Which side chains suit the helical face of a GNAT-family acetyltransferase? A minibinder worked through one substitution at a time

The surface covered here is formed by two helices of the target and the short loop between them. It mixes greasy side chains (leucine, isoleucine, valine, methionine) with several arginines, so a binder has to offer both hydrophobic packing and negative charge. The target is a GNAT-family acetyltransferase from Saccharopolyspora, and the binder is a 64-residue minibinder that lays its second and third helices on that surface. Nothing described here was made or tested in a laboratory: the structures and the binding outcomes are all computed.

Target sequence: MAWTRTPQDIAFSTFDLNWGFFALRPIDIRADVTLLRRWLLDARPATAPGRTTKVRQLLETMLLTPERRVYLGFRDDVPAFLFETFPPEHATPGKRSGAVGVRLLASPTGDENPELATAILRTIVKMVLSDPAADRVVLESEVTHARLTRMAAGFHSEQRTTAHGTEVRISTCTRADVEEEHPLEAAG

Starting binder: SLEEFYDAVEKAKKKIKSPEEKVDLAKEALDAVLDYFEENFGDDADDKEVDETIANVIEIFQKQ

Co-folded model of the target and the binder:
């Protein structure tokens, strides 16, 4: 499926036997600002852990690099989650890389439902890997998703050493991992 | 006024020396918008006006 260049066009869609129809498109600030305010910017839930971090991550993605994209995800035509794609920070600069970083910025219903969170991650992985140049998805931070949710979506932990010599744990889902985990979706 | 606010944001944007400062300033500007509407209108704030102001601030920083 070809990726569109307009913010209103659907960039990717897939059907989940248990969770319905997912559709993903790039955000359009003017069209989406109401959701952005409700999900990320509203000061009333300022005590919620991680919300200031999510607003900062959104701004970093929107303002700092053309290789970063923010997407709005829909389930059965209802806005359901917000995520970004980016080049992973631990990739070797200047080298050809099939790795695509992903960060979930908001998932109001997925935060309370691990099975839906798994389906959301699987959908994001399917979108990324629909580009044949991509060979794996990398989660920048493991704190956003429960370990069981990441494993159910096909992610495996690995240790990486940064350019500064610091060791970090990242979660990776390869094309082979997708093929092994996704045949089970037909069981429903 | 909102015009004076946008002008102040534009002036502060011209002084940005790093990507981190750009994000910091954008966050501060959004927080200021939300504080302005809460302090002056509270529950009576017009959601459309709030949304338009947020979008305007983000666009200031998206433009080079």
């Amino acid at each position: 499926m070809a990726w569109t260049r307009t913010p209103q066009d659907i960039a990717f869609s897939t059907f989940d036997l248990n969770w319905g129809f997912f559709a993903l498109r790039p955000i359009d600030i003017r069209a989406d600002v109401t959701l952005l305010r409700r999900w990320l910017l509203d000061a009333r839930p300022a005590t919620a852990p991680g919300r200031t971090t999510k607003v900062r991550q959104l701004l970093e993605t929107m303002l700092l690099t053309p290789e970063r994209r923010v997407y709005l995800g829909f389930r059965d035509d209802v806005p359901a989650f917000l995520f970004e794609t980016f080049p992973p920070e631990h990739a070797t600069p200047g080298k050809r890389s099939g790795a695509v970083g992903v960060r979930l910025l908001a998932s109001p219903t997925g935060d309370e439902n691990p099975e839906l969170a798994t389906a959301i991650l699987r959908t994001i992985v399917k979108m990324v890997l629909s580009d044949p140049a991509a060979d794996r998805v990398v989660l920048e931070s493991e704190v956003t998703h429960a370990r069981l949710t990441r494993m159910a979506a096909g992610f495996h932990s690995e240790q990486r050493t940064t350019a500064h010599g610091t060791e970090v744990r990242i979660s990776t889902c390869t094309r082979a991992d997708v093929e092994e985990e996704h045949p089970l979706e037909a069981a429903g | 006024s909102l015009e004076e606010f946008y002008d102040a944001v534009e002036k502060a944007k011209k002084k940005i020396k790093s990507p981190e400062e750009k994000v910091d300033l954008a966050k501060e500007a959004l927080d200021a918008v939300l504080d302005y509407f809460e302090e002056n209108f509270g529950d009576d704030a017009d959601d459309k006006e709030v949304d338009e102001t947020i979008a305007n601030v983000i666009e200031i920083f998206q433009k080079q």

In the starting model, binder Asp47 and Asp51 pair with target Arg37, while Leu30, Ile54 and Ile58 supply much of the grease. Each design below was compared with the baseline, meaning the best design up to that point.

The first design carried Glu4Asp/Ala29Ser/Ala55Val. It outperformed the starting binder in silico and became the baseline. Residue 55, on helix 3, had packed on target Arg30 as alanine; as valine it also reached Val33. Residues 4 and 29 had no steady target contact before or after. The larger greasy side chain may have helped, but the three changes were not separated.

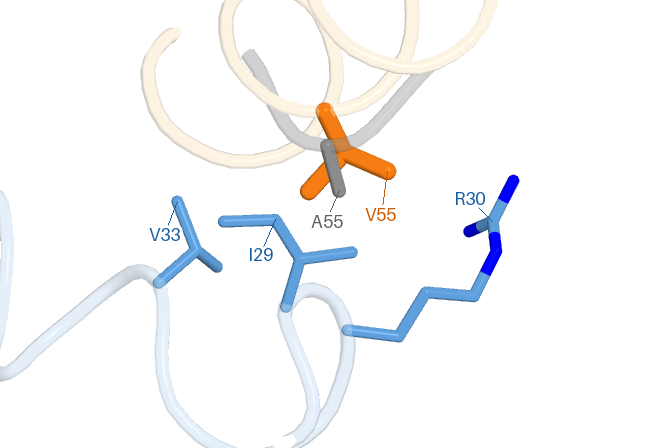
Close-up of Ala55Val, with the old side chain in gray, the new one in orange and target residues Ile29, Arg30 and Val33 in blue. Each close-up shows one of several predicted models, with close polar atoms joined by dashes; only those that persist from model to model count as bonds in the text.

Next came Pro19Ala/Asp31Glu/Gln62Met, which underperformed the baseline in silico. On helix 2, Pro19 had packed on target Leu64, and alanine lost that contact. Glu31 only grazed Arg56, while Met62 gained packing on Leu63. The binder also shifted, and the salt bridges from Asp24 to Arg56 and from Glu52 to Arg30 disappeared. Those losses may outweigh the new grease, though no single substitution can be blamed.

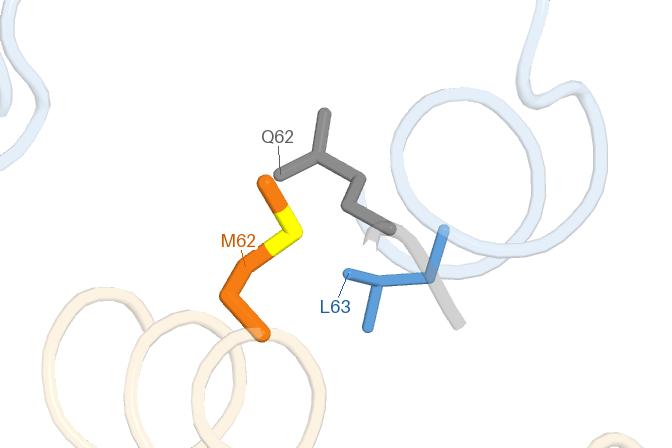
Close-up of Gln62Met beside target Leu63, with the old binder laid onto the new pose.

Leu34Phe was then tried alone, and predicted affinity rose, making it the new baseline. Leu34, on helix 2, had packed on target Leu41. Phenylalanine kept that contact and added Arg37 and Asp42. A likely reason is that the broad aromatic ring covers more of this corner than leucine can.

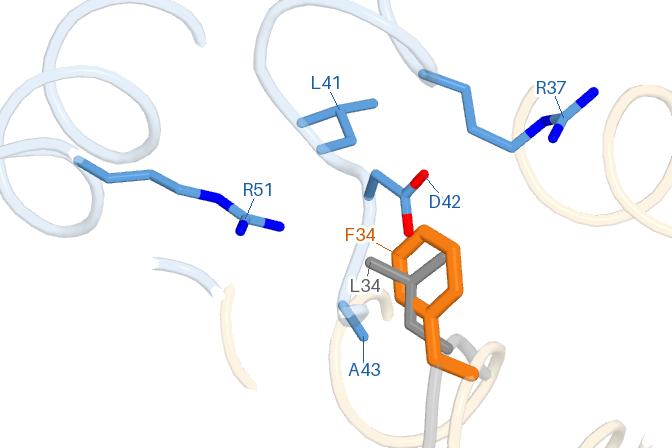
Close-up of Leu34Phe with target residues Arg37, Leu41, Asp42, Ala43 and Arg51.

Val55Trp, another single substitution, was predicted to be severely damaging. The baseline valine packed on target Arg30 and Val33; with tryptophan, the model gave no trustworthy placement of the binder, so there are no new contacts to read. Tryptophan is much bulkier than valine, and probably too large for this spot.

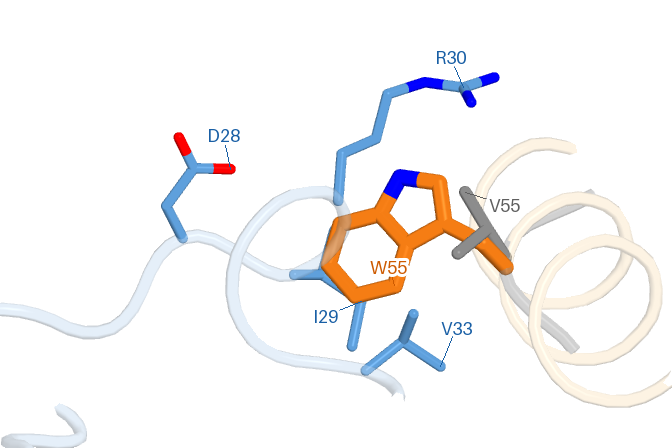
Close-up of Val55Trp near target residues Asp28, Ile29, Arg30 and Val33, with the variant laid onto the earlier design's pose.

The design with Phe34Gln/Asn56Val/Gln62Tyr fell far below the baseline in predicted affinity, again without a dependable binding pose. Phe34 had been packing on target Arg37, Leu41 and Asp42, whereas Asn56 and Gln62 made only marginal contacts. Replacing the ring with a polar glutamine is a plausible cause, but the three changes came together.

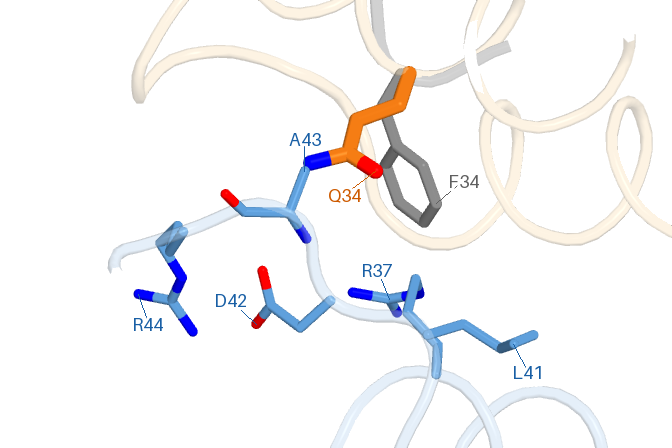
Close-up of Phe34Gln near target residues Arg37, Leu41, Asp42, Ala43 and Arg44, with the variant laid onto the earlier design's pose.

Val55Asp returned to position 55 on its own, and it too was predicted to be highly damaging. Valine's packing on target Arg30 and Val33 was the contact at stake, and no reliable pose replaced it. Although an arginine is close by, a charged side chain is probably a poor partner for the greasy Val33.

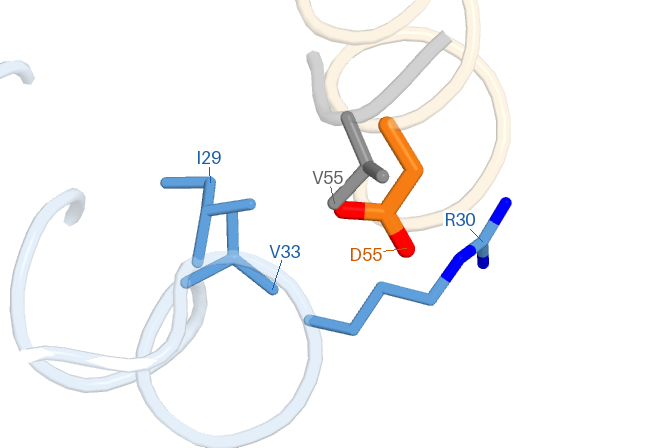
Close-up of Val55Asp near target residues Ile29, Arg30 and Val33, with the variant laid onto the earlier design's pose.

With Glu20Asn/Phe34Ile/Asp51Pro, the design did far worse than the baseline in silico, and its position on the target could not be modelled with confidence. Glu20 had no steady contact to lose. Phe34 had its packing, and Asp51, on helix 3, had a salt bridge to target Arg37 and a hydrogen bond to Thr34. Proline carries no charge and tends to disrupt helices, so it is a reasonable suspect, but the loss of the ring at 34 could also contribute.

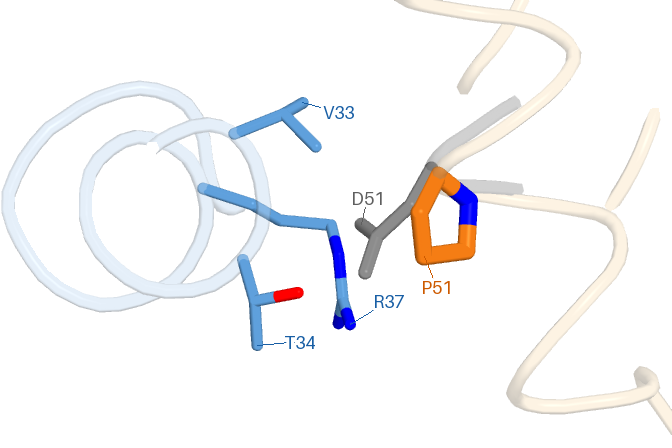
Close-up of Asp51Pro near target residues Val33, Thr34 and Arg37, with the variant laid onto the earlier design's pose.

Phe61Leu was predicted to be tolerated, scarcely differing from the baseline, which stayed in place. Both side chains packed on target Leu63 from the end of helix 3. The binder shifted slightly, losing the Asp24 salt bridge to Arg56 but gaining packing from Ala26 and Leu30. One greasy residue probably stands in for another here.

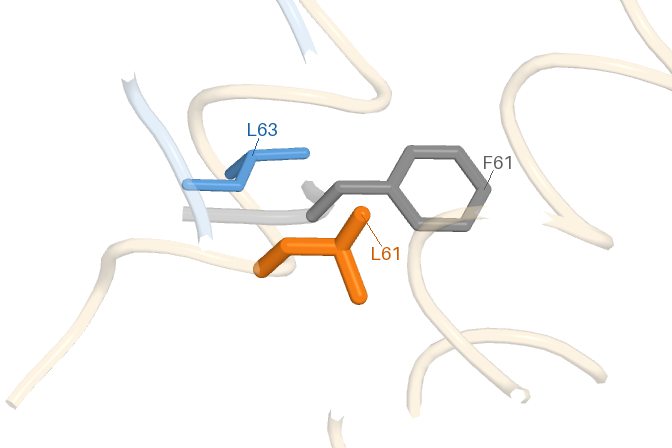
Close-up of Phe61Leu beside target Leu63.

For Ile58Gln/Glu59Arg/Phe61Trp, predicted affinity fell steeply, and no credible pose emerged. In the baseline, Ile58 packed on target Ile29 and Met62, Glu59 formed a salt bridge with Arg30, and Phe61 packed on Leu63. The set places a polar group among greasy ones and a positive charge near an arginine; either could hurt, and the design cannot tell them apart.

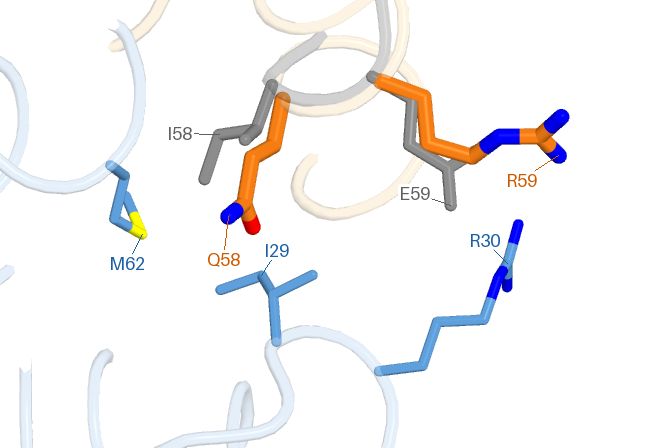
Close-up of Ile58Gln and Glu59Arg near target residues Ile29, Arg30 and Met62, with the variant laid onto the earlier design's pose.

Glu20Asp/Val23Pro/Asp24Glu was predicted to be strongly damaging. Val23 had packed on target Arg56, Glu60 and Leu64, and Asp24 had paired with Arg56; neither replacement kept a steady contact. The binder moved, and Asp31 took over the pairing with Arg56 while also sitting near the like-charged Glu60. A proline within helix 2 may have disturbed it, but the changes were not tested singly.

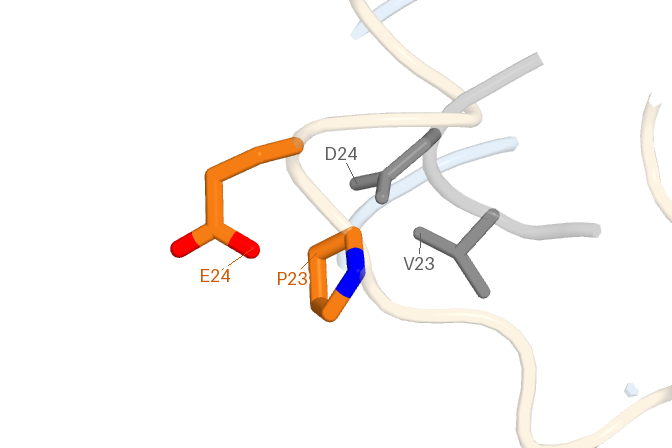
Close-up of Val23Pro and Asp24Glu, with the old binder laid onto the new pose and no target residue close enough to be drawn.

Ile58Thr, made alone, underperformed in silico by a wide margin. Threonine still touched target Ile29, and it exchanged Met62 for Leu63. The pose shifted, with Asp31 replacing Asp24 as the partner of Arg56. Threonine is smaller and more polar than isoleucine, which probably weakens the greasy contact, though the contact changes alone do not fully explain so large a drop.

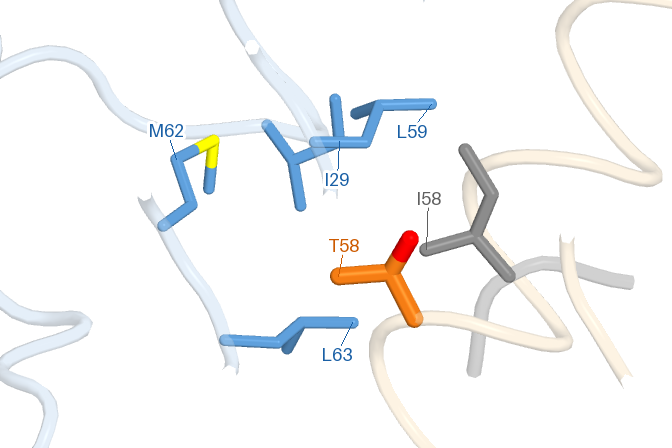
Close-up of Ile58Thr with target residues Ile29, Leu59, Met62 and Leu63.

Glu38Lys/Val50Ile/Gln62Lys outperformed the baseline in silico and replaced it. The direct changes were small: residue 38 had no steady contact, Ile50 lightly touched target Arg44 as well as Arg37, and residue 62 stayed marginal against Met62 and Leu63. Elsewhere, Asp31 gained a salt bridge with Arg51. The contacts do not show which substitution mattered.

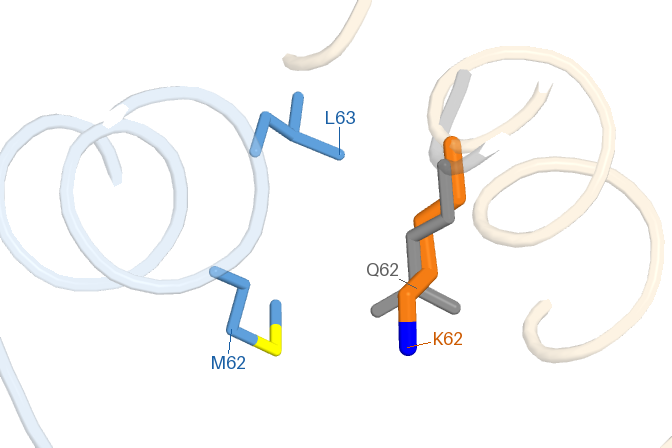
Close-up of Gln62Lys with target residues Met62 and Leu63.

Lys22Glu/Asp31Ser/Asp51Tyr was predicted to be severely damaging, with no usable pose. Lys22 had made only light contact, but Asp31 had paired with target Arg51 and Asp51 with Arg37. Losing two negative charges opposite arginines is a likely problem, with the shares unknown.

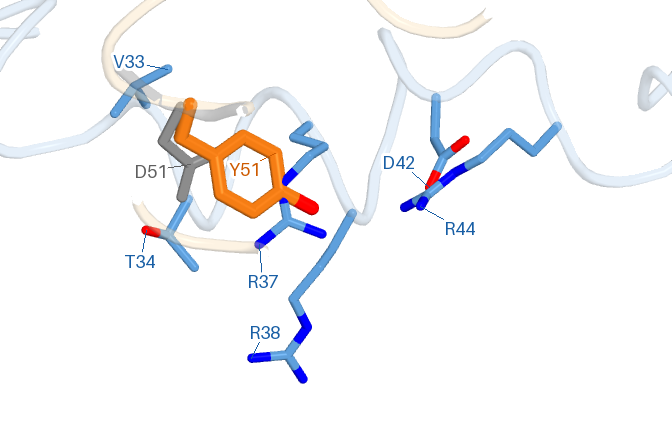
Close-up of Asp51Tyr near target residues Val33, Thr34, Arg37, Arg38, Asp42 and Arg44, with the variant laid onto the earlier design's pose.

Val23Met/Asp24Ala/Ile54Asn brought a large fall in predicted affinity, and the binder could not be placed reliably. Val23 had packed on target Arg56, Leu59, Glu60 and Leu64, Asp24 had paired with Arg56, and Ile54 had packed on Val33 and Arg37. Removing a charge and putting polar asparagine against Val33 both look unfavorable, but they were not separated.

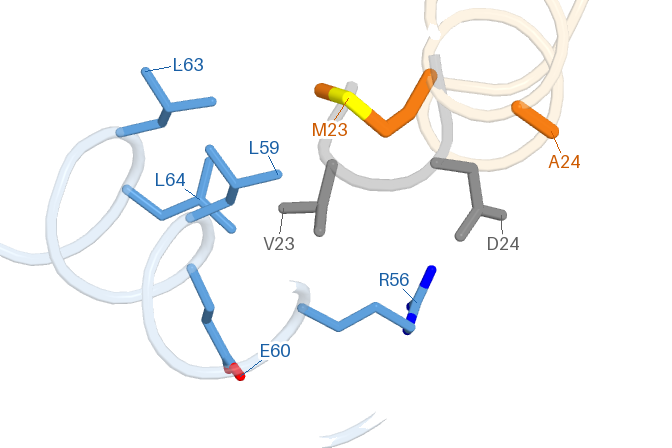
Close-up of Val23Met and Asp24Ala near target residues Arg56, Leu59, Glu60, Leu63 and Leu64, with the variant laid onto the earlier design's pose.

Asp51Phe, a single substitution, was predicted to be highly damaging, and it left no confident pose. The aspartate had held a salt bridge with target Arg37 and a hydrogen bond to Thr34. Phenylalanine can make neither through its side chain, which probably accounts for much of the loss.

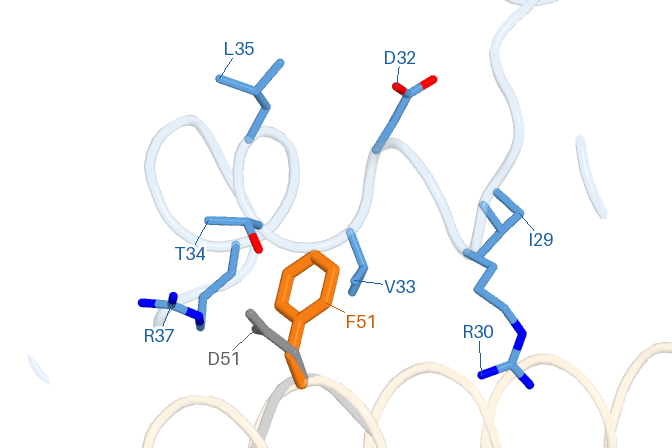
Close-up of Asp51Phe near target residues Ile29, Arg30, Asp32, Val33, Thr34, Leu35 and Arg37, with the variant laid onto the earlier design's pose.

The best design overall was therefore the one that introduced Glu38Lys/Val50Ile/Gln62Lys on top of the earlier gains, and it is predicted to bind far better than the starting binder.

Best binder: SLEDFYDAVEKAKKKIKSPEEKVDLAKESLDAVFDYFKENFGDDADDKEIDETIVNVIEIFKKQ

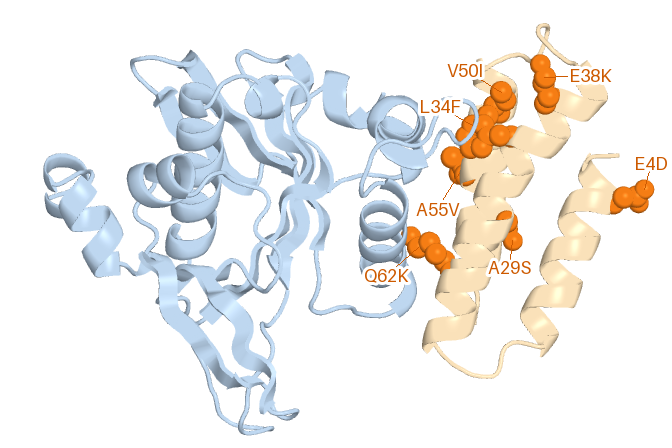
The whole final complex, with the target in pale blue, the binder in pale orange and the side chains that differ from the start shown as orange spheres.

What the predictions favor for this target is grease flanked by negative charge. Binder position 51 should stay aspartate, facing Arg37 and Thr34: phenylalanine alone was heavily penalized, and proline and tyrosine appeared only in failing combinations. Position 34 favors phenylalanine over leucine beside Arg37 and Leu41; glutamine and isoleucine fared badly, but in company. Position 55 suits a mid-sized greasy residue such as valine, not tryptophan or aspartate. Position 58 wants isoleucine against Ile29, since threonine alone cost a great deal. Position 61 accepts phenylalanine or leucine against Leu63. More tentatively, keep valine at 23, isoleucine at 54, and aspartate at 24 and 31 near Arg56 and Arg51, because changes there were tested only in groups. Asp47 and Glu52, which pair with target arginines in the best model, were never varied. Avoid trading away acids that face arginines, placing polar groups in the greasy contacts, or putting proline within the binding helices.